Interface edits to a minibinder against UPF0235 protein DCC88_12270

The target was the UPF0235 protein DCC88_12270 from Spirobacillus cienkowskii, or possibly one domain of it. Its binding site combined several strands, the end of a helix and the adjoining loops.

Target sequence: MTIPTTIKIKVTTRAKTEKIKQEVLPDNSIFLRVYVTAPPEDGKANDAVIKLIAKSFGVSKSSVSIIKGQTSREKVLEIK

Starting 69-residue minibinder: DRIEERALRRVRRALRRAFGSSRGPSAARILSNVLILAAELAMEMKDPRIKRRFTRRALRAMREEAAAQ

Backbone model:
Amino acid sequence: MTIPTTIKIKVTTRAKTEKIKQEVLPDNSIFLRVYVTAPPEDGKANDAVIKLIAKSFGVSKSSVSIIKGQTSREKVLEIK
Amino acid sequence: DRIEERALRRVRRALRRAFGSSRGPSAARILSNVLILAAELAMEMKDPRIKRRFTRRALRAMREEAAAQ
Repeated sequence: MTIPTTIKIKVTTRAKTEKIKQEVLPDNSIFLRVYVTAPPEDGKANDAVIKLIAKSFGVSKSSVSIIKGQTSREKVLEIK
Repeated sequence: DRIEERALRRVRRALRRAFGSSRGPSAARILSNVLILAAELAMEMKDPRIKRRFTRRALRAMREEAAAQ
């Protein structure tokens, strides 16, 4: 059985610099806060998030997709 | 030890510890947590070739461990 490699993120748009930070929730689950300089408009922030995640992981952009939360600051990414 | 090898050892150890627990989190949760660890380790690697190689090896280790379950 192939188990999906997904990651929960929260996006902050219009940031001064691009960065990624790990955050831990009270239930010990983990997500990444992703800061992008792009505006929040649909598509622009999403493109910036995909680029930053791919760069940070050292994988191609085509390996990264948003599978939930396309229009939300809270997203789920799949990494292939 | 190279940075890549130390990082990969941490990934493998995290996988063994998490999957070795009979009452631990789900496999999907474990892989998500280990993927985040791998991302943080990769971000500290300055050479893009090393980062790419480490990430590929880490993803492979996660998938192999998941398949063994």

All structures and effects on binding were computed, not measured.

At the start, the binder's second helix lay across the site. Binder L35 packed against target T5, I7, F57 and I79, and binder I36 against target I7, Q22, I30, F31 and L32. From the binder's third helix, K51 and T55 met the target around F57. Each step was made on, and compared with, the current lead, initially this starting design.

Step 1. A27M, L35P and E40T in the binder were predicted to weaken binding to the target. The variant could not be placed with confidence. All three edits lay in the second helix, where proline at 35 would remove a well-packed leucine and a helical hydrogen bond, a plausible but unisolated cause.

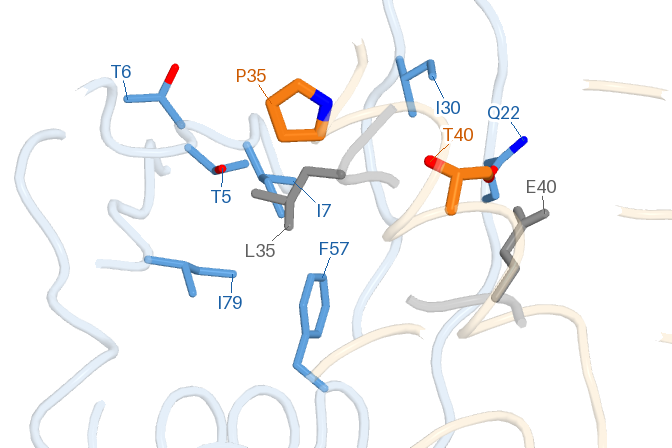
L35P and E40T near target T5, I7, Q22, F57 and I79, with old side chains gray, new ones orange and target residues blue. Dashes in these pictures mark polar contacts in a single prediction; some don't hold up in repeat predictions, and the text doesn't count them.

Step 2. For the binder in complex with the target, the A28V, R52Y, A66V variant was modelled as affinity-reducing. Both alanines had only grazed target I3, and the arginine target G58. No reliable pose emerged, which such marginal contacts did not explain.

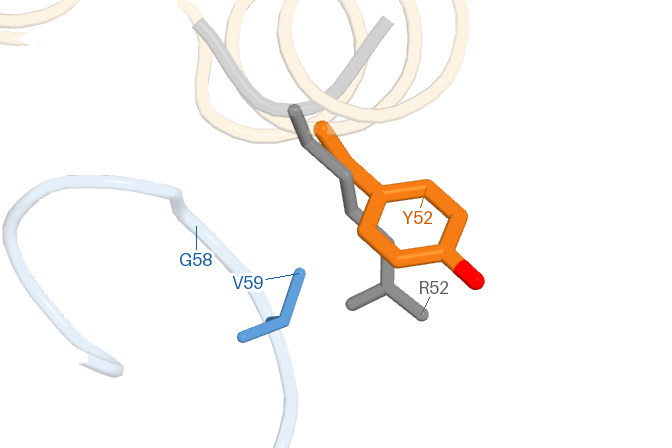
R52Y beside target G58 and V59.

Step 3. Computed for L35E, A39L and R63F: weaker binding, with an uncertain pose. Binder A39 had rested on target F57, while binder R63 had brushed target T5, I79 and K80. Glutamate at 35 was the likeliest liability, since it would bring a charge among target I7, F57 and I79.

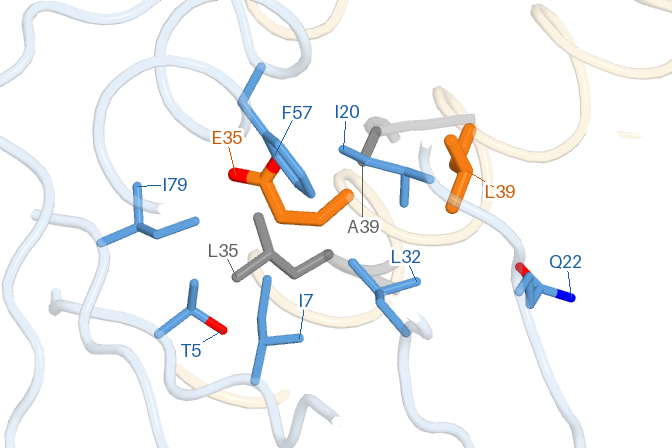
L35E and A39L with target T5, I7, L32, F57 and I79.

Step 4. N33L and I36N in the binder's second helix were expected to weaken binding. Binder N33 had lain against target I30, and binder I36 against a largely nonpolar strand surface. Asparagine probably suited that surface poorly, although the variant gave no dependable pose in which to check.

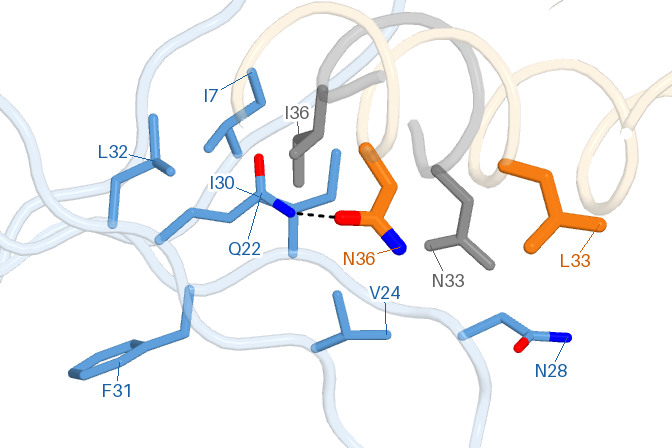
I36N and N33L with target I7, Q22, I30, F31 and L32.

Step 5. The A42H, K51Y, R52F variant reduced predicted affinity. The original residues had faced target S56, F57 and G58, with binder K51 making the closest contact. Three rings may have been hard to accommodate at this end of the target helix, but their placement remained unresolved.

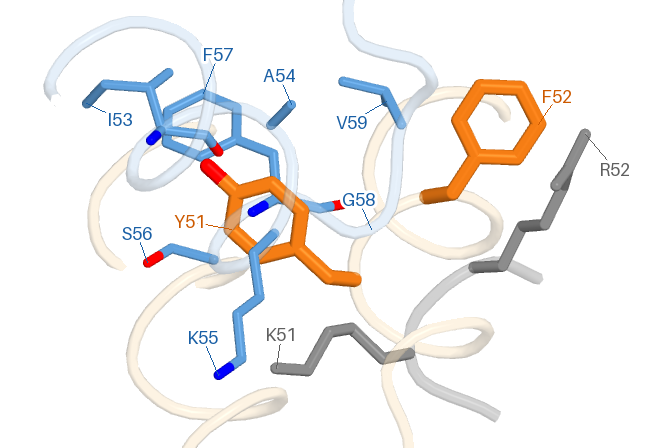
K51Y and R52F, laid onto the earlier design's pose, near target S56, F57 and G58.

Step 6. For R29E, L31H and R63Q, the computation gave weaker binding and no trustworthy pose. Binder L31 had covered target I3, whereas the arginines had touched the target only lightly. A more polar residue at 31 or the loss of positive charge could have contributed.

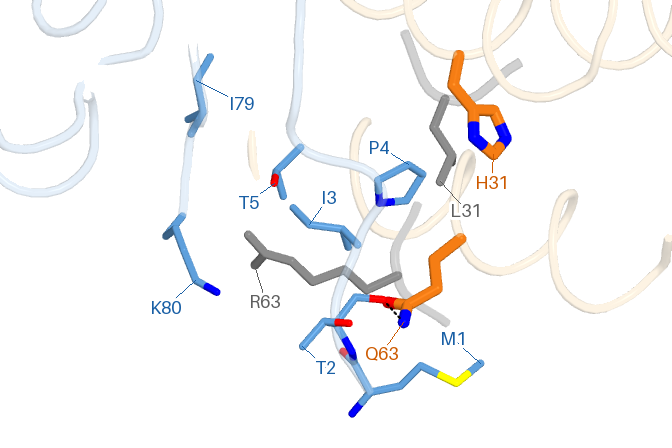
R63Q and L31H with target I3, T5, I79 and K80.

Step 7. L35A, A42G and R52M in the binder weakened modelled binding and left the pose in doubt. Binder A42 and R52 had been peripheral, near target S56 and G58, respectively. Alanine at 35 presumably underfilled the space between target I7, F57 and I79, and glycine may have loosened the second helix.

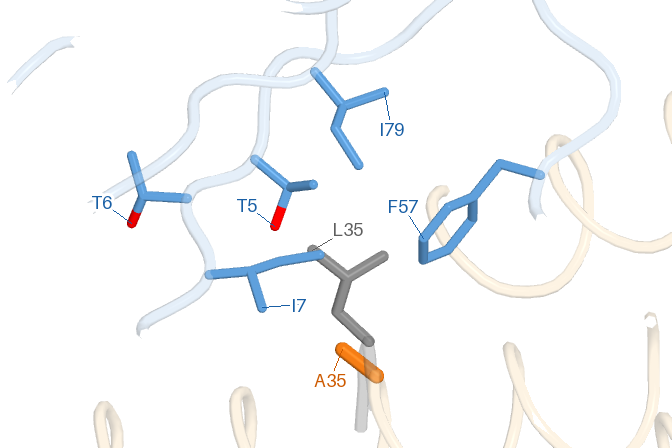
L35A with target T5, T6, I7, F57 and I79.

Step 8. In the predicted complex, the I36F, K51D, A67Q variant was affinity-reducing. It found no well-defined placement. Phenylalanine may have fitted the target strands less well than isoleucine, and aspartate lacked the long side chain that binder K51 had laid against target F57 and G58. Binder A67 had made no consistent contact.

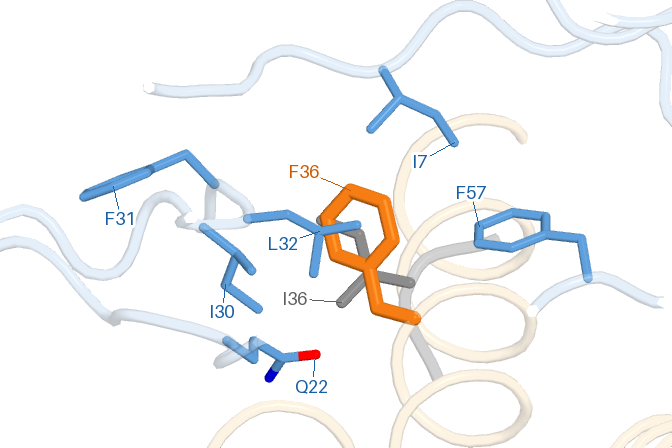
I36F with target I7, Q22, I30, F31 and L32.

Step 9. Computed for I36V, A42G and M43F: weaker binding to the target. Valine trimmed a methylene from the residue facing the target strands, glycine reduced helix propensity, and a rigid ring replaced the methionine on target I20 and S56. The pose was unreliable, and these effects could not be separated.

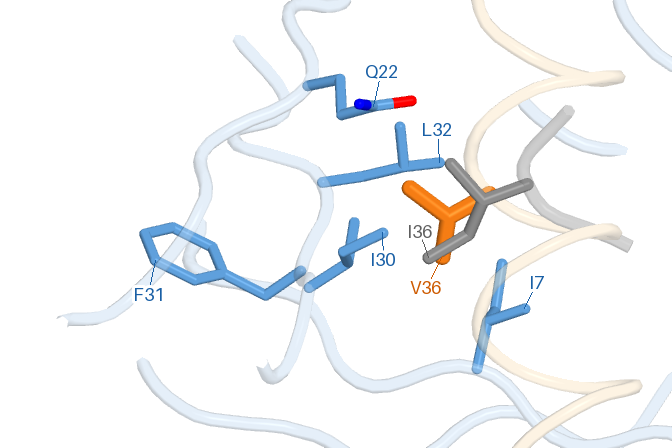
I36V with target I7, Q22, I30, F31 and L32.

Step 10. N33W, T55Y and R63E in the binder were predicted to weaken binding. Binder T55 had both packed against target F57 and hydrogen-bonded to its backbone, an arrangement that the much longer tyrosine was unlikely to reproduce. Tryptophan also added bulk beside target I30. No convincing pose resulted, and the starting design remained the current lead.

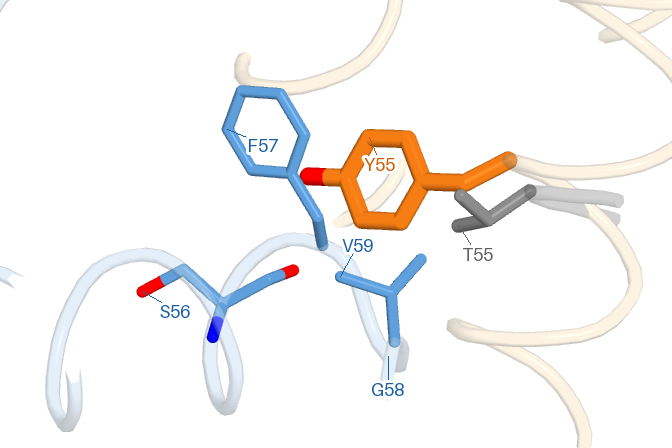
T55Y, laid onto the earlier design's pose, near target S56, F57, G58 and V59.

Step 11. The D1S, E40M variant was modelled as strongly affinity-enhancing and became the current lead. Binder position 1, in a loop, made no lasting target contact before or after. In the second helix, M40 lay against target Q22 as the glutamate had, and binder R29 gained packing with target S29. An uncharged, flexible side chain may have been cheaper to bury beside target Q22, but the contacts changed little for so large a gain, and neither edit was tested alone.

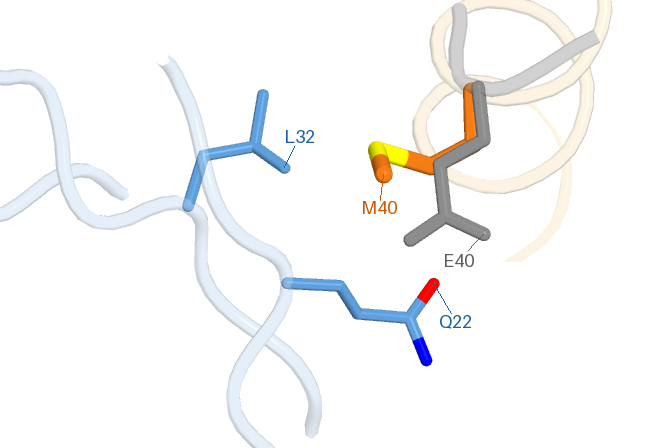
E40M with target Q22 and L32.

Step 12. Computed for A27P, A39L and M62L: tighter binding to the target. Binder P27 settled onto target I3, which alanine had only skimmed. Binder L39 kept the contact with target F57 and extended it to S56, while binder L62 came lightly against target T5. In the third helix, R52 gained packing with target G58, and L59 with target F57 and I79. Fuller nonpolar coverage around target F57 and I3 plausibly accounted for the joint gain. All three edits joined D1S and E40M in the current lead.

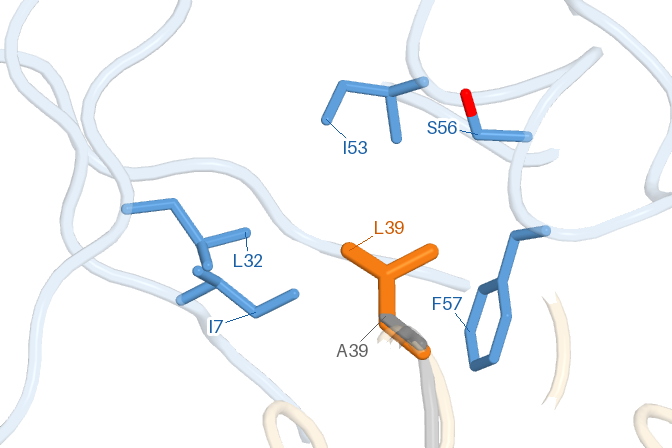
A39L with target I7, L32, I53, S56 and F57.

Step 13. L37P and I50V in the binder weakened predicted binding. Neither position steadily contacted the target, yet the pose moved. Despite some new contacts, binder L31 left target I3, binder L35 left target F57, and binder S32 lost its hydrogen bond to the backbone of target T6. A proline midway along the second helix probably distorted its binding face.

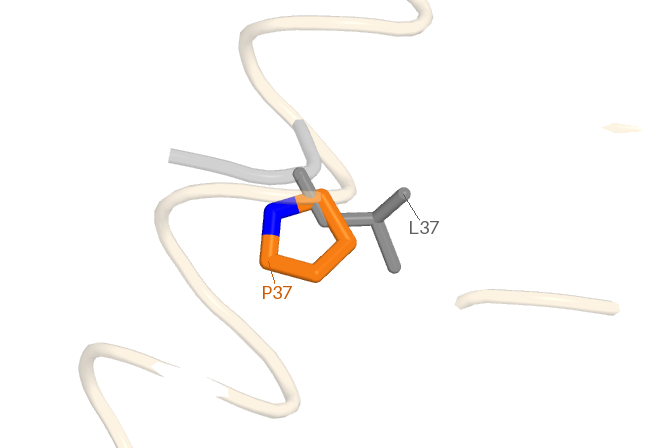
L37P, with no target residue close enough to be drawn.

Step 14. The L35R, R52H variant was strongly affinity-reducing in the computed complex. Binder R35 hydrogen-bonded to target T5 and the backbone of target I79 and K80, but abandoned target I7 and F57. Binder H52 kept only a slight touch on target G58. As the binder shifted, its I36 lost target I7 and Q22, and its S32 lost the bond to target T6. The new polar contacts apparently did not repay the lost packing.

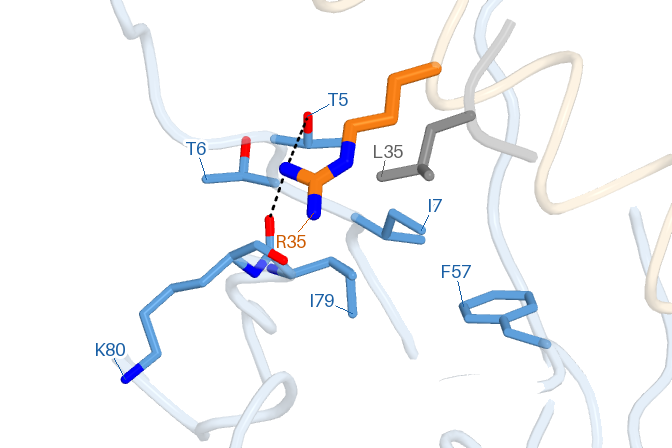
L35R with target T5, I7, F57, I79 and K80.

Step 15. For A28M, A42V and L62T, the prediction was much weaker binding. Binder M28 still only grazed target I3, binder V42 still met target F57, and binder T62 lost a faint contact with target T5. Contacts grew around target N28 to I30, while binder L31, S32 and L35 lost their links to target I3, T6 and I7, respectively. The β-branched replacements may have disturbed the helices, though the local contacts did not explain the size of the loss.

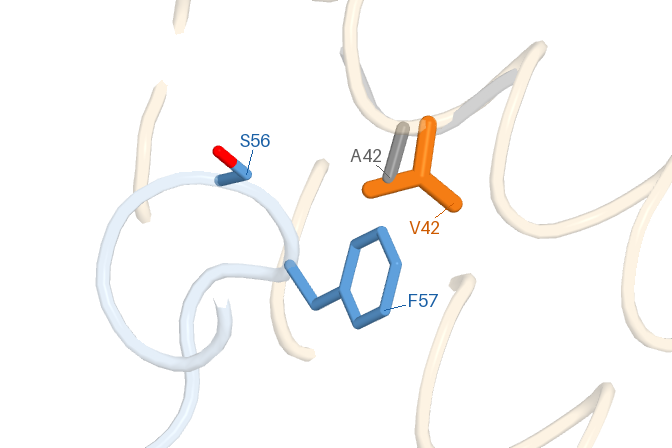
A42V with target S56 and F57.

Step 16. L37P, E64R and A68R in the binder were expected to weaken binding. None of these positions held a persistent target contact in either design. The binder moved and lost the same three interactions as in step 13, while its S32 gained packing with target I30. The shared proline was the probable cause.

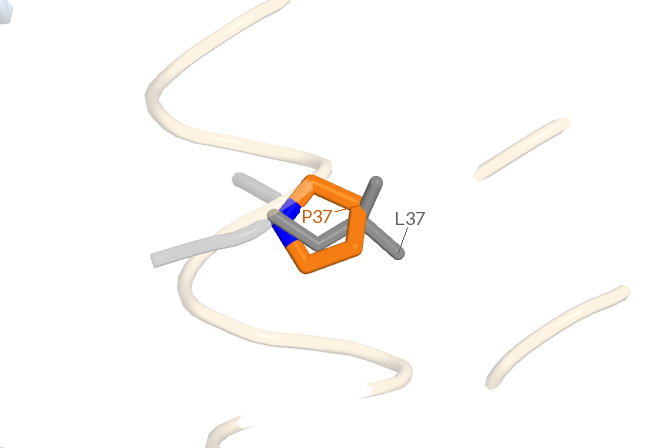
The L37P edit, with no target residue within drawing range.

Step 17. The K51Y, A67Y variant sharply reduced predicted affinity and could not be reliably positioned. In the current lead, binder K51 hydrogen-bonded to the backbone of target S56 and lay along target F57 and G58, whereas binder A67 scarcely reached target T2. Losing the lysine's dual role seemed the likelier explanation, consistent with steps 5 and 8.

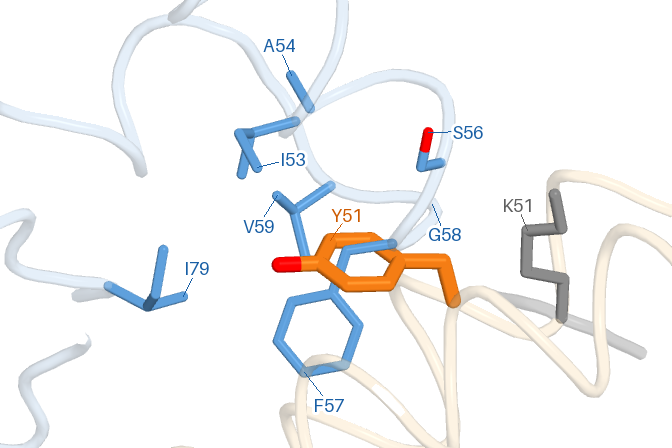
K51Y, laid onto the earlier design's pose, near target S56, F57 and G58.

Step 18. Computed for R29Q, L37P and A68R: weaker binding to the target. Binder R29 had formed a salt bridge with target D27 and packed against target S29, and the neutral glutamine kept neither interaction. Binder positions 37 and 68 stayed off the target. The pose shifted with the losses seen in the earlier L37P variants, so the cost of the salt bridge itself was unclear.

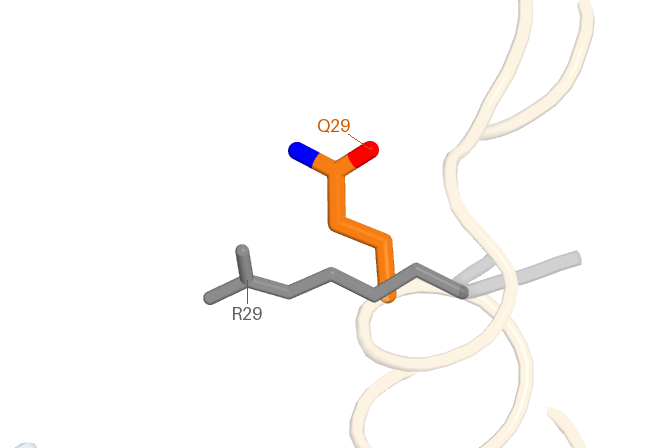
R29Q, with the old binder laid onto the new pose and no target residue near enough to be drawn.

Step 19. L37P and E64R in the binder weakened modelled binding. Neither residue engaged the target directly, but the binder was again displaced, losing the contacts of its L31, S32 and L35 with target I3, T6 and F57, respectively. This recurrence with different accompanying edits pointed to the proline's effect on the backbone.

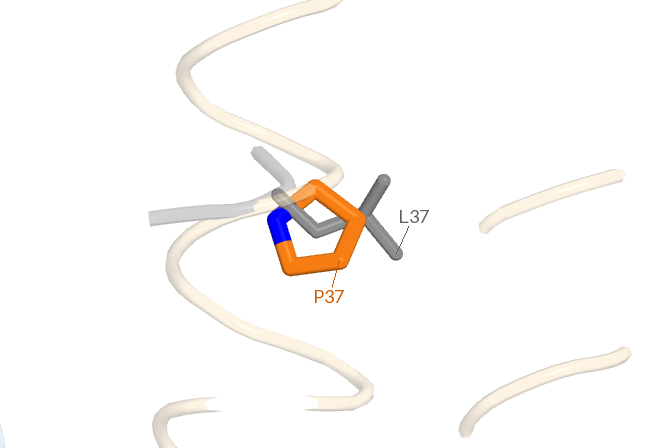
Close-up of L37P, with no target residue close enough to appear.

The best design was that of step 12, carrying D1S, A27P, A39L, E40M and M62L. It was predicted to bind far better than the starting design, and its interface was modelled with confidence.

Final sequence: SRIEERALRRVRRALRRAFGSSRGPSPARILSNVLILALMLAMEMKDPRIKRRFTRRALRALREEAAAQ

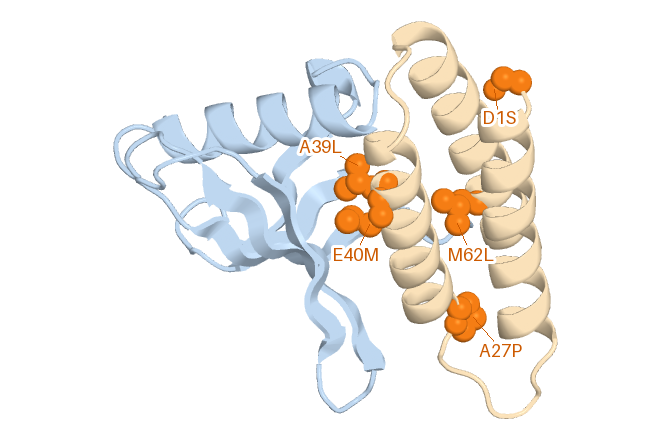
The whole final complex, with the target pale blue, the binder pale orange and side chains that differ from the start as orange spheres.

Overall, the predictions favored an unbroken second helix presenting aliphatic side chains to the target. At its center were binder L35, against target I7, F57 and I79, and binder I36, against target I7, Q22 and I30 to L32. Around them, the favored binder had leucine at 39 and alanines at 38 and 42 over target F57, methionine at 40 on target Q22, and methionine at 43 on target I20 and S56. Binder P27 and L31 covered target I3, and binder L59 reached target F57 and I79 from the third helix.

The favored polar contacts bordered this core. Binder S32, K51, T55 and R63 hydrogen-bonded to the target backbone at T6, S56, F57 and K80, respectively, and binder R29 paired with target D27.

The predictions disfavored binders with a charged or small residue at 35, a substitute for isoleucine at 36, or tyrosine at 51 or 55. They also disfavored proline at 35 or 37, in the middle of the second helix, although it was accommodated at 27, near the beginning. Because every step combined edits, these preferences for single positions remained inferences.